The binder covers a mostly helical surface on an RxLR effector protein from Phytophthora, where exposed hydrophobic side chains lie among charged ones. It is a 67-residue minibinder that meets this surface with two helices.

Target sequence: MEKSAADAFAKLKLNQGAYNALESPNLKTMSNYVDMVNKKYPDRQVSLLELLTKKYGEVLVAKVLVSVKKTGRWKEIPTKLQTQQLEGWMNNQKSVNDVFSILRITDERTFFPISRQVDTLDEYIKFFNAKNPQQKTDLSRALRDGFGGEEKFAILVSTAKDQPDTAMLAQNYQTTLSSDGLRKTTTQ

Starting binder: SEEYREIIASLRRKIRRVERYLRFLKNANPSSPAARKRRSTAYDFGLATRSDLINRLKDAQRALRAQ

Folding the sequences together gives this model.
Amino acid sequence: MEKSAADAFAKLKLNQGAYNALESPNLKTMSNYVDMVNKKYPDRQVSLLELLTKKYGEVLVAKVLVSVKKTGRWKEIPTKLQTQQLEGWMNNQKSVNDVFSILRITDERTFFPISRQVDTLDEYIKFFNAKNPQQKTDLSRALRDGFGGEEKFAILVSTAKDQPDTAMLAQNYQTTLSSDGLRKTTTQ
Amino acid sequence: SEEYREIIASLRRKIRRVERYLRFLKNANPSSPAARKRRSTAYDFGLATRSDLINRLKDAQRALRAQ
């Protein structure tokens, strides 16, 4: 069973790079094959997400899934796979900060405003908030906490604002005085 | 529009940097199975990063034309 799925994975050329695999129309073919195998042999379940994760690693799969979901030609299976990944983290009781760490977002440093790993974290926050409406958070708070607090995060944002490719998106993380009580202290 | 021209130039520089890193990884000769696996993983990550940067470059170019 697993050997048969591994053979199909290789024959469909899904083992030749994460980007190539997750953008490929062959991903649908593989998904259909996995569904067929799982219906025929329900006691020996195969997971396409697990096959991809074992081959490419969780972070790379997350990065490419969110990219293909935004810009890819064949979005059906990548969207399902991303949902499965988000559900997996939730079912394993991963906090938003845990997912920040899993995605290694600290390694992005001042590049974080255009990072696909940050885009993945944003998707998880939306998923988390829908399931935990009494404990909602947002991306700015999650990044602030993950980068080690308000002061450290402000330095990263300031640097990102000085870089042409991140400057526009870095504005999203500047504390706006109109969205919380900080305006009362006037920091202009 | 000057803002988008700077963004485009910065993205092009980052793409060239990633491409140099990809060439470095491709030419590397790691000596152990674990090191070869790490190189392969880094290469795939670099390809994904390059693709993301190219997509952002295309977005910036479209935004410039819309002005």
């Amino acid at each position: 069973m697993e050997k048969s799925a591994a053979d199909a994975f290789a024959k469909l050329k899904l083992n030749q790079g994460a980007y190539n695999a997750l953008e490929s129309p062959n991903l649908k073919t593989m998904s259909n094959y996995v569904d067929m195998v799982n219906k025929k042999y329900p006691d020996r379940q195969v997971s396409l997400l697990e096959l991809l994760t074992k081959k490419y690693g969780e972070v790379l799969v997350a990065k490419v899934l969110v990219s293909v979901k935004k810009t890819g030609r064949w979005k059906e299976i990548p969207t399902k796979l991303q949902t499965q990944q988000l559900e997996g983290w939730m079912n394993n009781q991963k906090s938003v900060n845990d997912v920040f760490s899993i995605l290694r977002i600290t390694d992005e440093r001042t590049f974080f405003p255009i990072s696909r790993q940050v885009d993945t974290l944003d998707e998880y926050i939306k998923f988390f908030n829908a399931k935990n409406p009494q404990q909602k958070t947002d991306l700015s708070r999650a990044l602030r906490d993950g980068f080690g607090g308000e002061e450290k995060f402000a330095i990263l944002v300031s640097t990102a604002k000085d870089q042409p490719d991140t400057a526009m998106l870095a504005q999203n993380y500047q504390t706006t005085l109109s969205s919380d009580g900080l305006r009362k202290t006037t920091t202009q | 529009s000057e803002e988008y021209r700077e963004i485009i130039a910065s993205l092009r520089r980052k793409i060239r940097r990633v491409e140099r890193y990809l060439r470095f990884l491709k030419n590397a000769n790691p000596s152990s199975p674990a090191a070869r696996k790490r190189r392969s993983t880094a290469y795939d990550f670099g390809l994904a990063t390059r693709s993301d940067l190219i997509n952002r470059l295309k977005d910036a170019q479209r935004a410039l034309r819309a002005q």

All structures and binding changes here are computed, and none has been checked by measurement. Each step applies mutations to the baseline, the best design so far.

What does Ala48→Ile/Ser51→Ile/Asp52→Trp do to the binder's second helix? It brings a large predicted loss. Originally Ala48 rests on target Lys63, Ser51 hydrogen-bonds to Tyr19, and Asp52 forms salt bridges with Lys63 and Arg116. The variant cannot be placed reliably, so crowding and lost charge pairing are only plausible explanations.

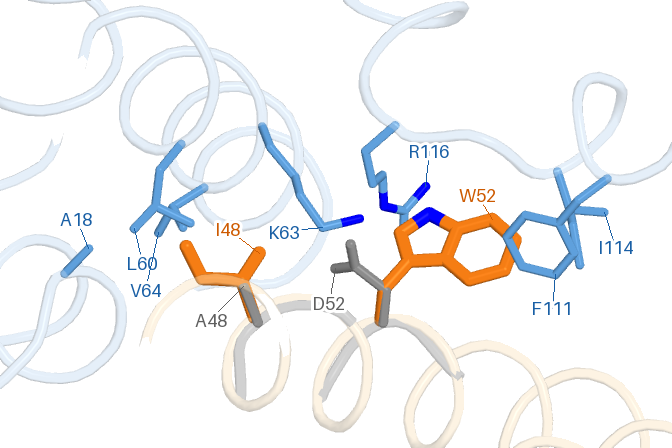
Asp52→Trp and Ala48→Ile overlaid on the earlier pose near target Lys63 and Arg116, with old side chains gray, new ones orange and target residues blue. Throughout, dashed lines are the polar contacts of just the one model drawn; some don't hold up in repeat predictions, and the text doesn't count them.

How does Ile7→Arg/Lys37→Met/Ser51→Asp fare? It is far inferior by the score, with no dependable pose. Binder Ile7 and Lys37 only graze the target beforehand, while Ser51 bonds to target Tyr19. A charge beside that ring may be costly, but it is not tested alone.

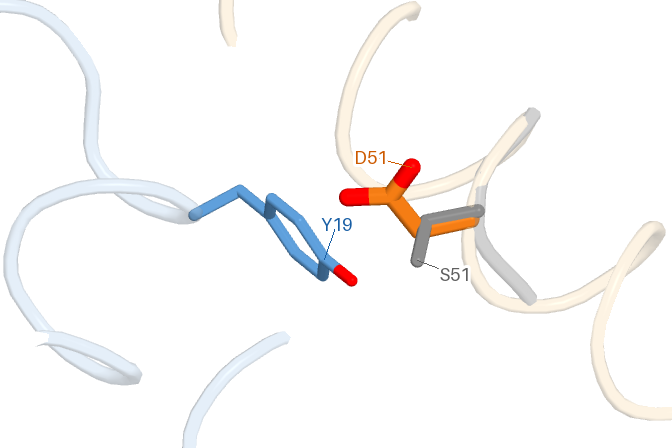
Ser51→Asp overlaid on the earlier pose beside target Tyr19.

What follows from Glu3→Phe/Ser10→Arg/Thr49→Gln? Predicted binding is greatly reduced, and the pose is again uncertain. In the baseline, Glu3 touches target Met168, Thr49 brushes Lys63, and Ser10 sits against Pro164 and hydrogen-bonds to Asp165. Arginine could pair with aspartate, but may be too long for this spot.

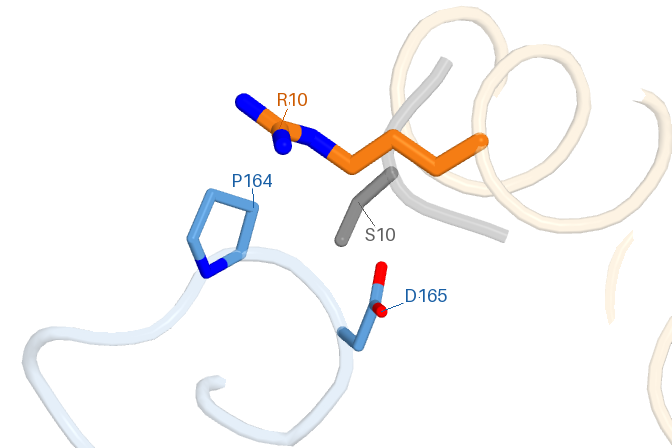
Ser10→Arg with target Pro164 and Asp165.

What about Asn55→His, late in the second helix? This is expected to be a much stronger binder and becomes the baseline. Asparagine hydrogen-bonds to target Thr71, whereas histidine lies against both Lys70 and Thr71 and hydrogen-bonds to Arg116. The ring probably helps by spanning more surface. Binder Thr41 and Asp44 also pick up contacts with target Leu60 and Gly17, respectively.

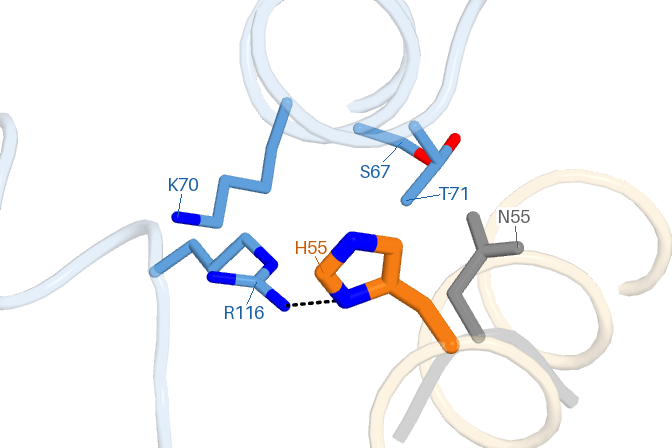
Asn55→His among target Ser67, Lys70, Thr71 and Arg116.

Where does Glu3→Arg/Gly46→Asn/Ser51→Ala lead? The result is a predicted gain, and all three mutations are kept. Positions 3 and 46 make no lasting target contact before or after. Ala51 gives up serine's hydrogen bonds to target Tyr19 and Thr71 but stays against the tyrosine ring, and binder Thr49 gains a hydrogen bond to Lys63. Replacing glycine and serine may steady the helix, though credit cannot be divided.

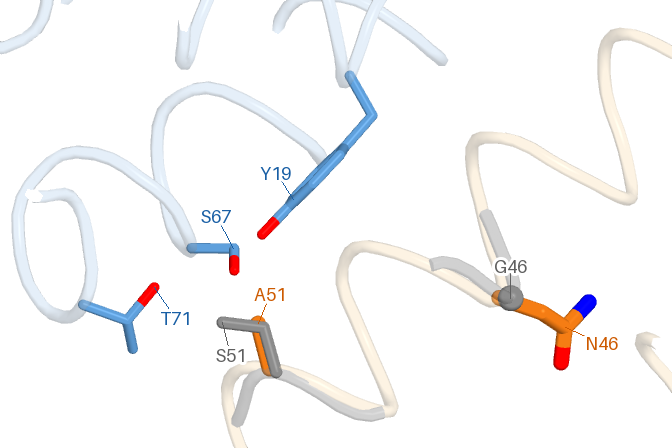
Ser51→Ala and Gly46→Asn, with target Tyr19, Ser67 and Thr71.

How does Phe45→Val/Thr49→Trp compare? It is inferior by the score. Phe45 covers target Leu60 and Lys63, while valine hardly reaches Leu60. Trp49 finds Ile114 but gives up the hydrogen bond to Lys63. The new contact apparently fails to repay these losses.

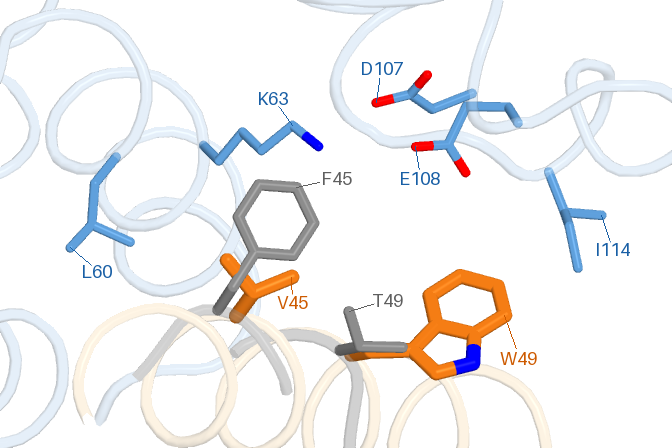
Phe45→Val and Thr49→Trp near target Leu60, Lys63 and Ile114.

What happens with Phe45→Trp/His55→Glu? Predicted binding is improved, and this pair enters the baseline. Tryptophan retains target Leu60 and Lys63 and adds Val59. Glu55 keeps only Thr71, losing histidine's contacts with Lys70 and Arg116. Wider hydrophobic coverage is an appealing explanation, but neither mutation is isolated.

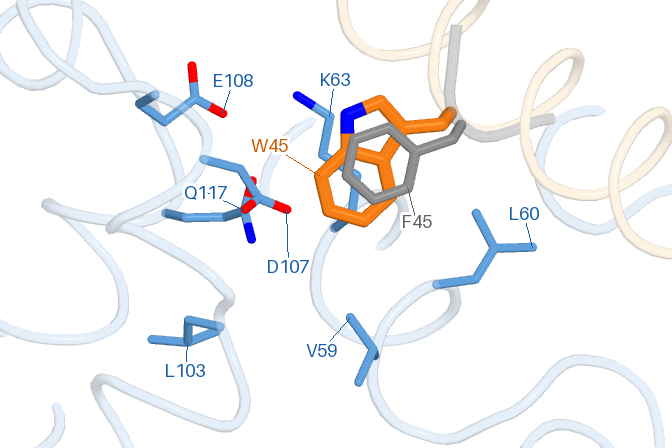
Phe45→Trp beside target Val59, Leu60 and Lys63.

What is the effect of Glu6→Ile/Glu55→Asp? Predicted binding is essentially unchanged, so the baseline stands. Ile6 settles on target Pro164, which glutamate only skims, and Asp55 adds a Lys70 contact and a salt bridge to Arg116. Binder Ile7 and Lys14 lose packing against Asp165, perhaps offsetting those additions.

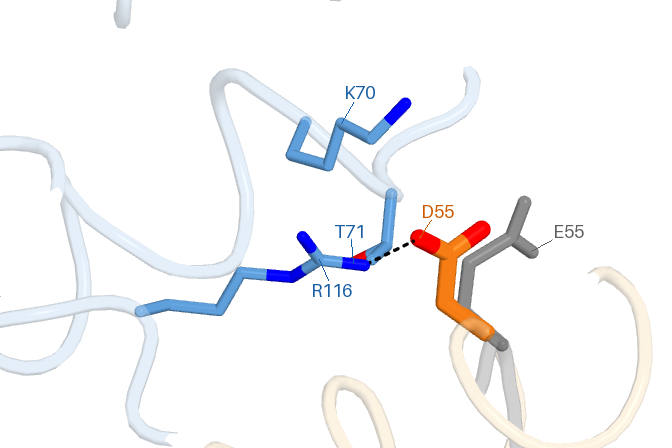
Glu55→Asp with target Lys70, Thr71 and Arg116.

How does Lys14→Met/Leu47→Tyr/Asp52→Pro turn out? It is expected to be a much weaker binder. Met14 touches target Asp165 and Leu169, but lacks lysine's salt bridge to Asp165 and its contact with Phe111. Tyr47, like leucine, leans on Tyr19. Pro52 touches Ile114 and Arg116 but loses the hydrogen bond to Ser67, and proline may also distort the helix.

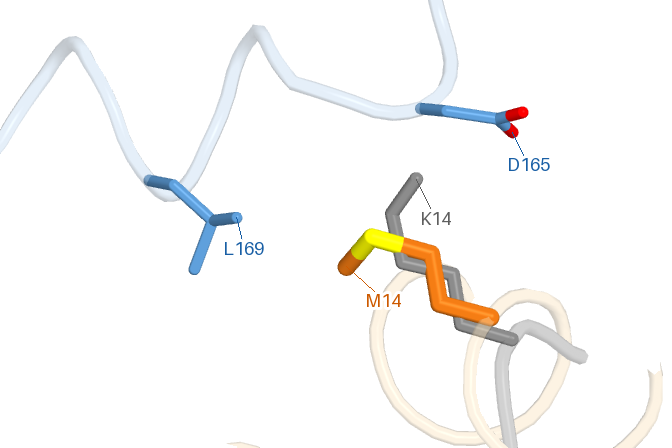
Lys14→Met near target Asp165 and Leu169, with the old binder overlaid on the new pose.

What does Leu47→Ala do alone? The variant is about level by the score and is not adopted. Alanine still touches target Tyr19, and binder Asp44 gains a hydrogen bond to that residue's backbone. Leucine's extra bulk seems dispensable.

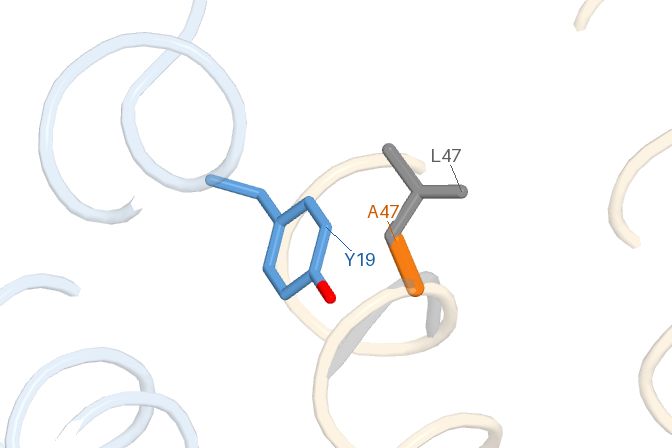
Leu47→Ala beside target Tyr19.

What comes of Lys14→Tyr/Ala51→Glu/Arg56→Asn? There is a predicted loss. Tyr14 lies on target Phe111 and Ile114 but gives up the Asp165 salt bridge, which binder Arg17 now makes. Glu51 puts a charge against Tyr19 in place of a methyl group. Asn56 keeps arginine's hydrogen bond to the Ile114 backbone and adds one to Arg116. Several contacts of the first helix disappear, which may contribute.

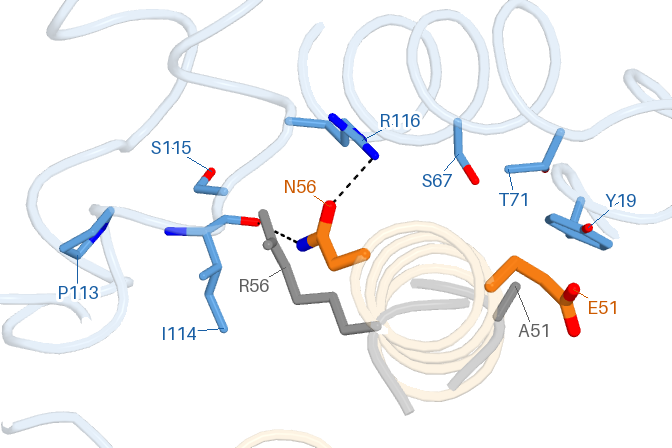
Arg56→Asn and Ala51→Glu, with target Tyr19, Ile114 and Arg116.

How is Leu47→Met/Ala48→Val received? Predicted binding falls sharply. Met47 loses leucine's contact with target Tyr19. Ala48 nestles among Tyr19, Lys63 and Val64, its backbone hydrogen-bonded to Ser67; valine adds Leu60 but loses that bond. Binder Thr41 and Asp44 also lose contacts, suggesting that the branched side chain pries the helix away.

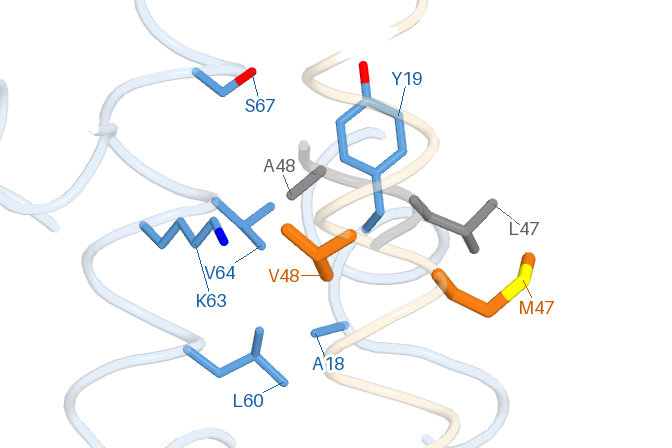
Ala48→Val and Leu47→Met near target Tyr19, Lys63, Val64 and Ser67.

What does Arg56→Asp change? There is no clear predicted difference, and the baseline stays. Arg56 sits near the like-charged target Arg116, but touches Ile114 and bonds to its backbone. Aspartate trades those contacts for a salt bridge to Arg116, while binder Ser10 and Leu11 lose packing. The exchange appears even.

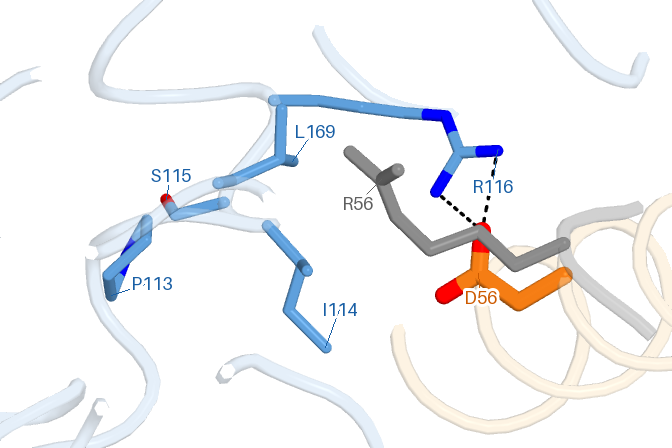
Arg56→Asp near target Ile114 and Arg116.

Where does Arg3→Val/Lys14→Gly/Ala48→Val land? It is far inferior by the score. Val3 touches target Met168, as arginine does in this baseline, but Gly14 abandons Phe111 and Asp165. Val48 again loses the Ser67 bond, and the same Thr41 and Asp44 contacts vanish. That repetition implicates valine, although losing Lys14 could matter as much.

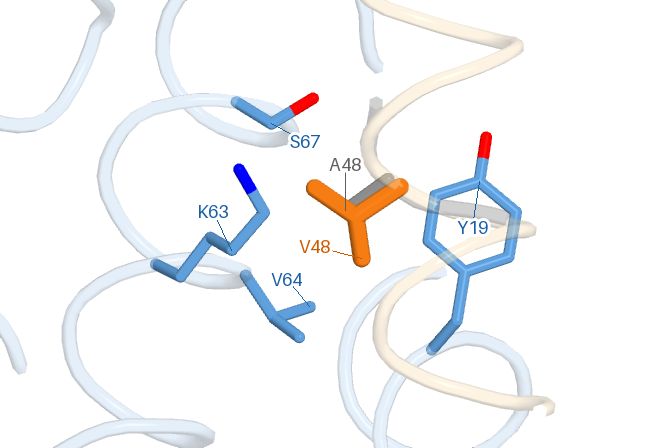
Ala48→Val among target Tyr19, Lys63, Val64 and Ser67.

What is the verdict on Asp44→Val/Trp45→Tyr/Thr49→Asp? A large predicted loss results, with no trustworthy pose. In the baseline, Asp44 touches target Gly17, Ala18, Tyr19 and Leu60 and bonds to the Ala18 backbone, Trp45 covers Val59, Leu60 and Lys63, and Thr49 bonds to Lys63. Valine cannot make a side-chain hydrogen bond, but the cause remains unresolved.

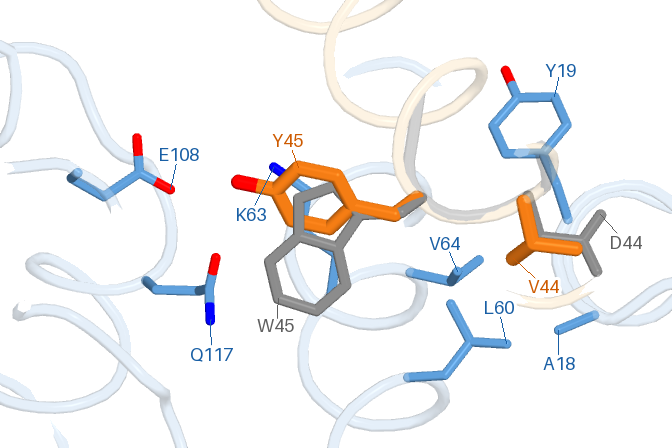
Asp44→Val and Trp45→Tyr overlaid on the earlier pose near target Ala18, Tyr19, Leu60 and Lys63.

How does Arg56→Glu perform? Predicted binding holds roughly steady, and the mutation is not kept. Like aspartate, glutamate gains a salt bridge to target Arg116 and surrenders the Ile114 contacts. Relieving the apparent charge repulsion again yields no net benefit.

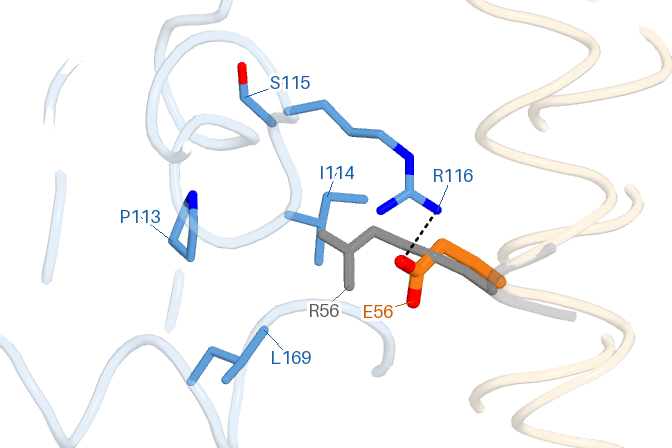
Arg56→Glu near target Ile114 and Arg116.

The best design carries Glu3→Arg/Phe45→Trp/Gly46→Asn/Ser51→Ala/Asn55→Glu. It has a confidently modelled interface and is expected to be a much stronger binder than the starting design.

Final binder: SERYREIIASLRRKIRRVERYLRFLKNANPSSPAARKRRSTAYDWNLATRADLIERLKDAQRALRAQ

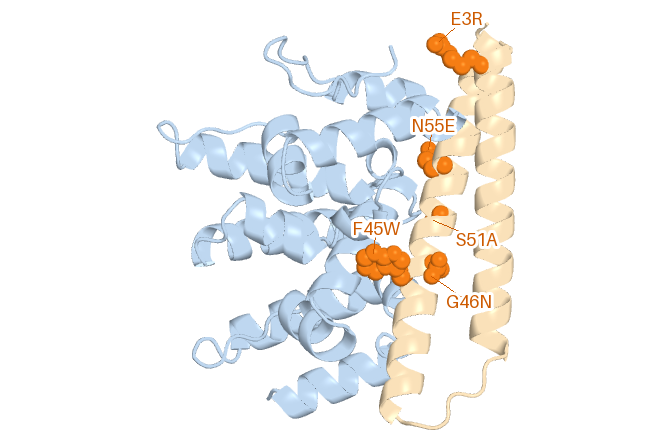
The final complex, with the target pale blue, the binder pale orange and the side chains that differ from the start as orange spheres.

What does this target want from a binder? Along the second helix, the predictions favor a large aromatic at 45 over target Val59, Leu60 and Lys63, with small residues at 48 and 51 against Tyr19. They favor keeping the hydrogen bonds of binder Asp44, Thr49 and Asp52 to target Ala18, Lys63 and Ser67, respectively. At 55, beside target Thr71, histidine gives the only isolated predicted gain, though glutamate serves alongside Trp45. On the first helix, the favored designs keep Ser10 and Lys14 facing target Asp165.

Position 47 tolerates alanine and position 56 either charge, so an added salt bridge need not improve predicted binding. The predictions discourage β-branched residues at 48, acidic or bulky ones at 51, shrinking 45, and replacing Lys14 or Asp52, although each of these warnings rests on mutations made in combination.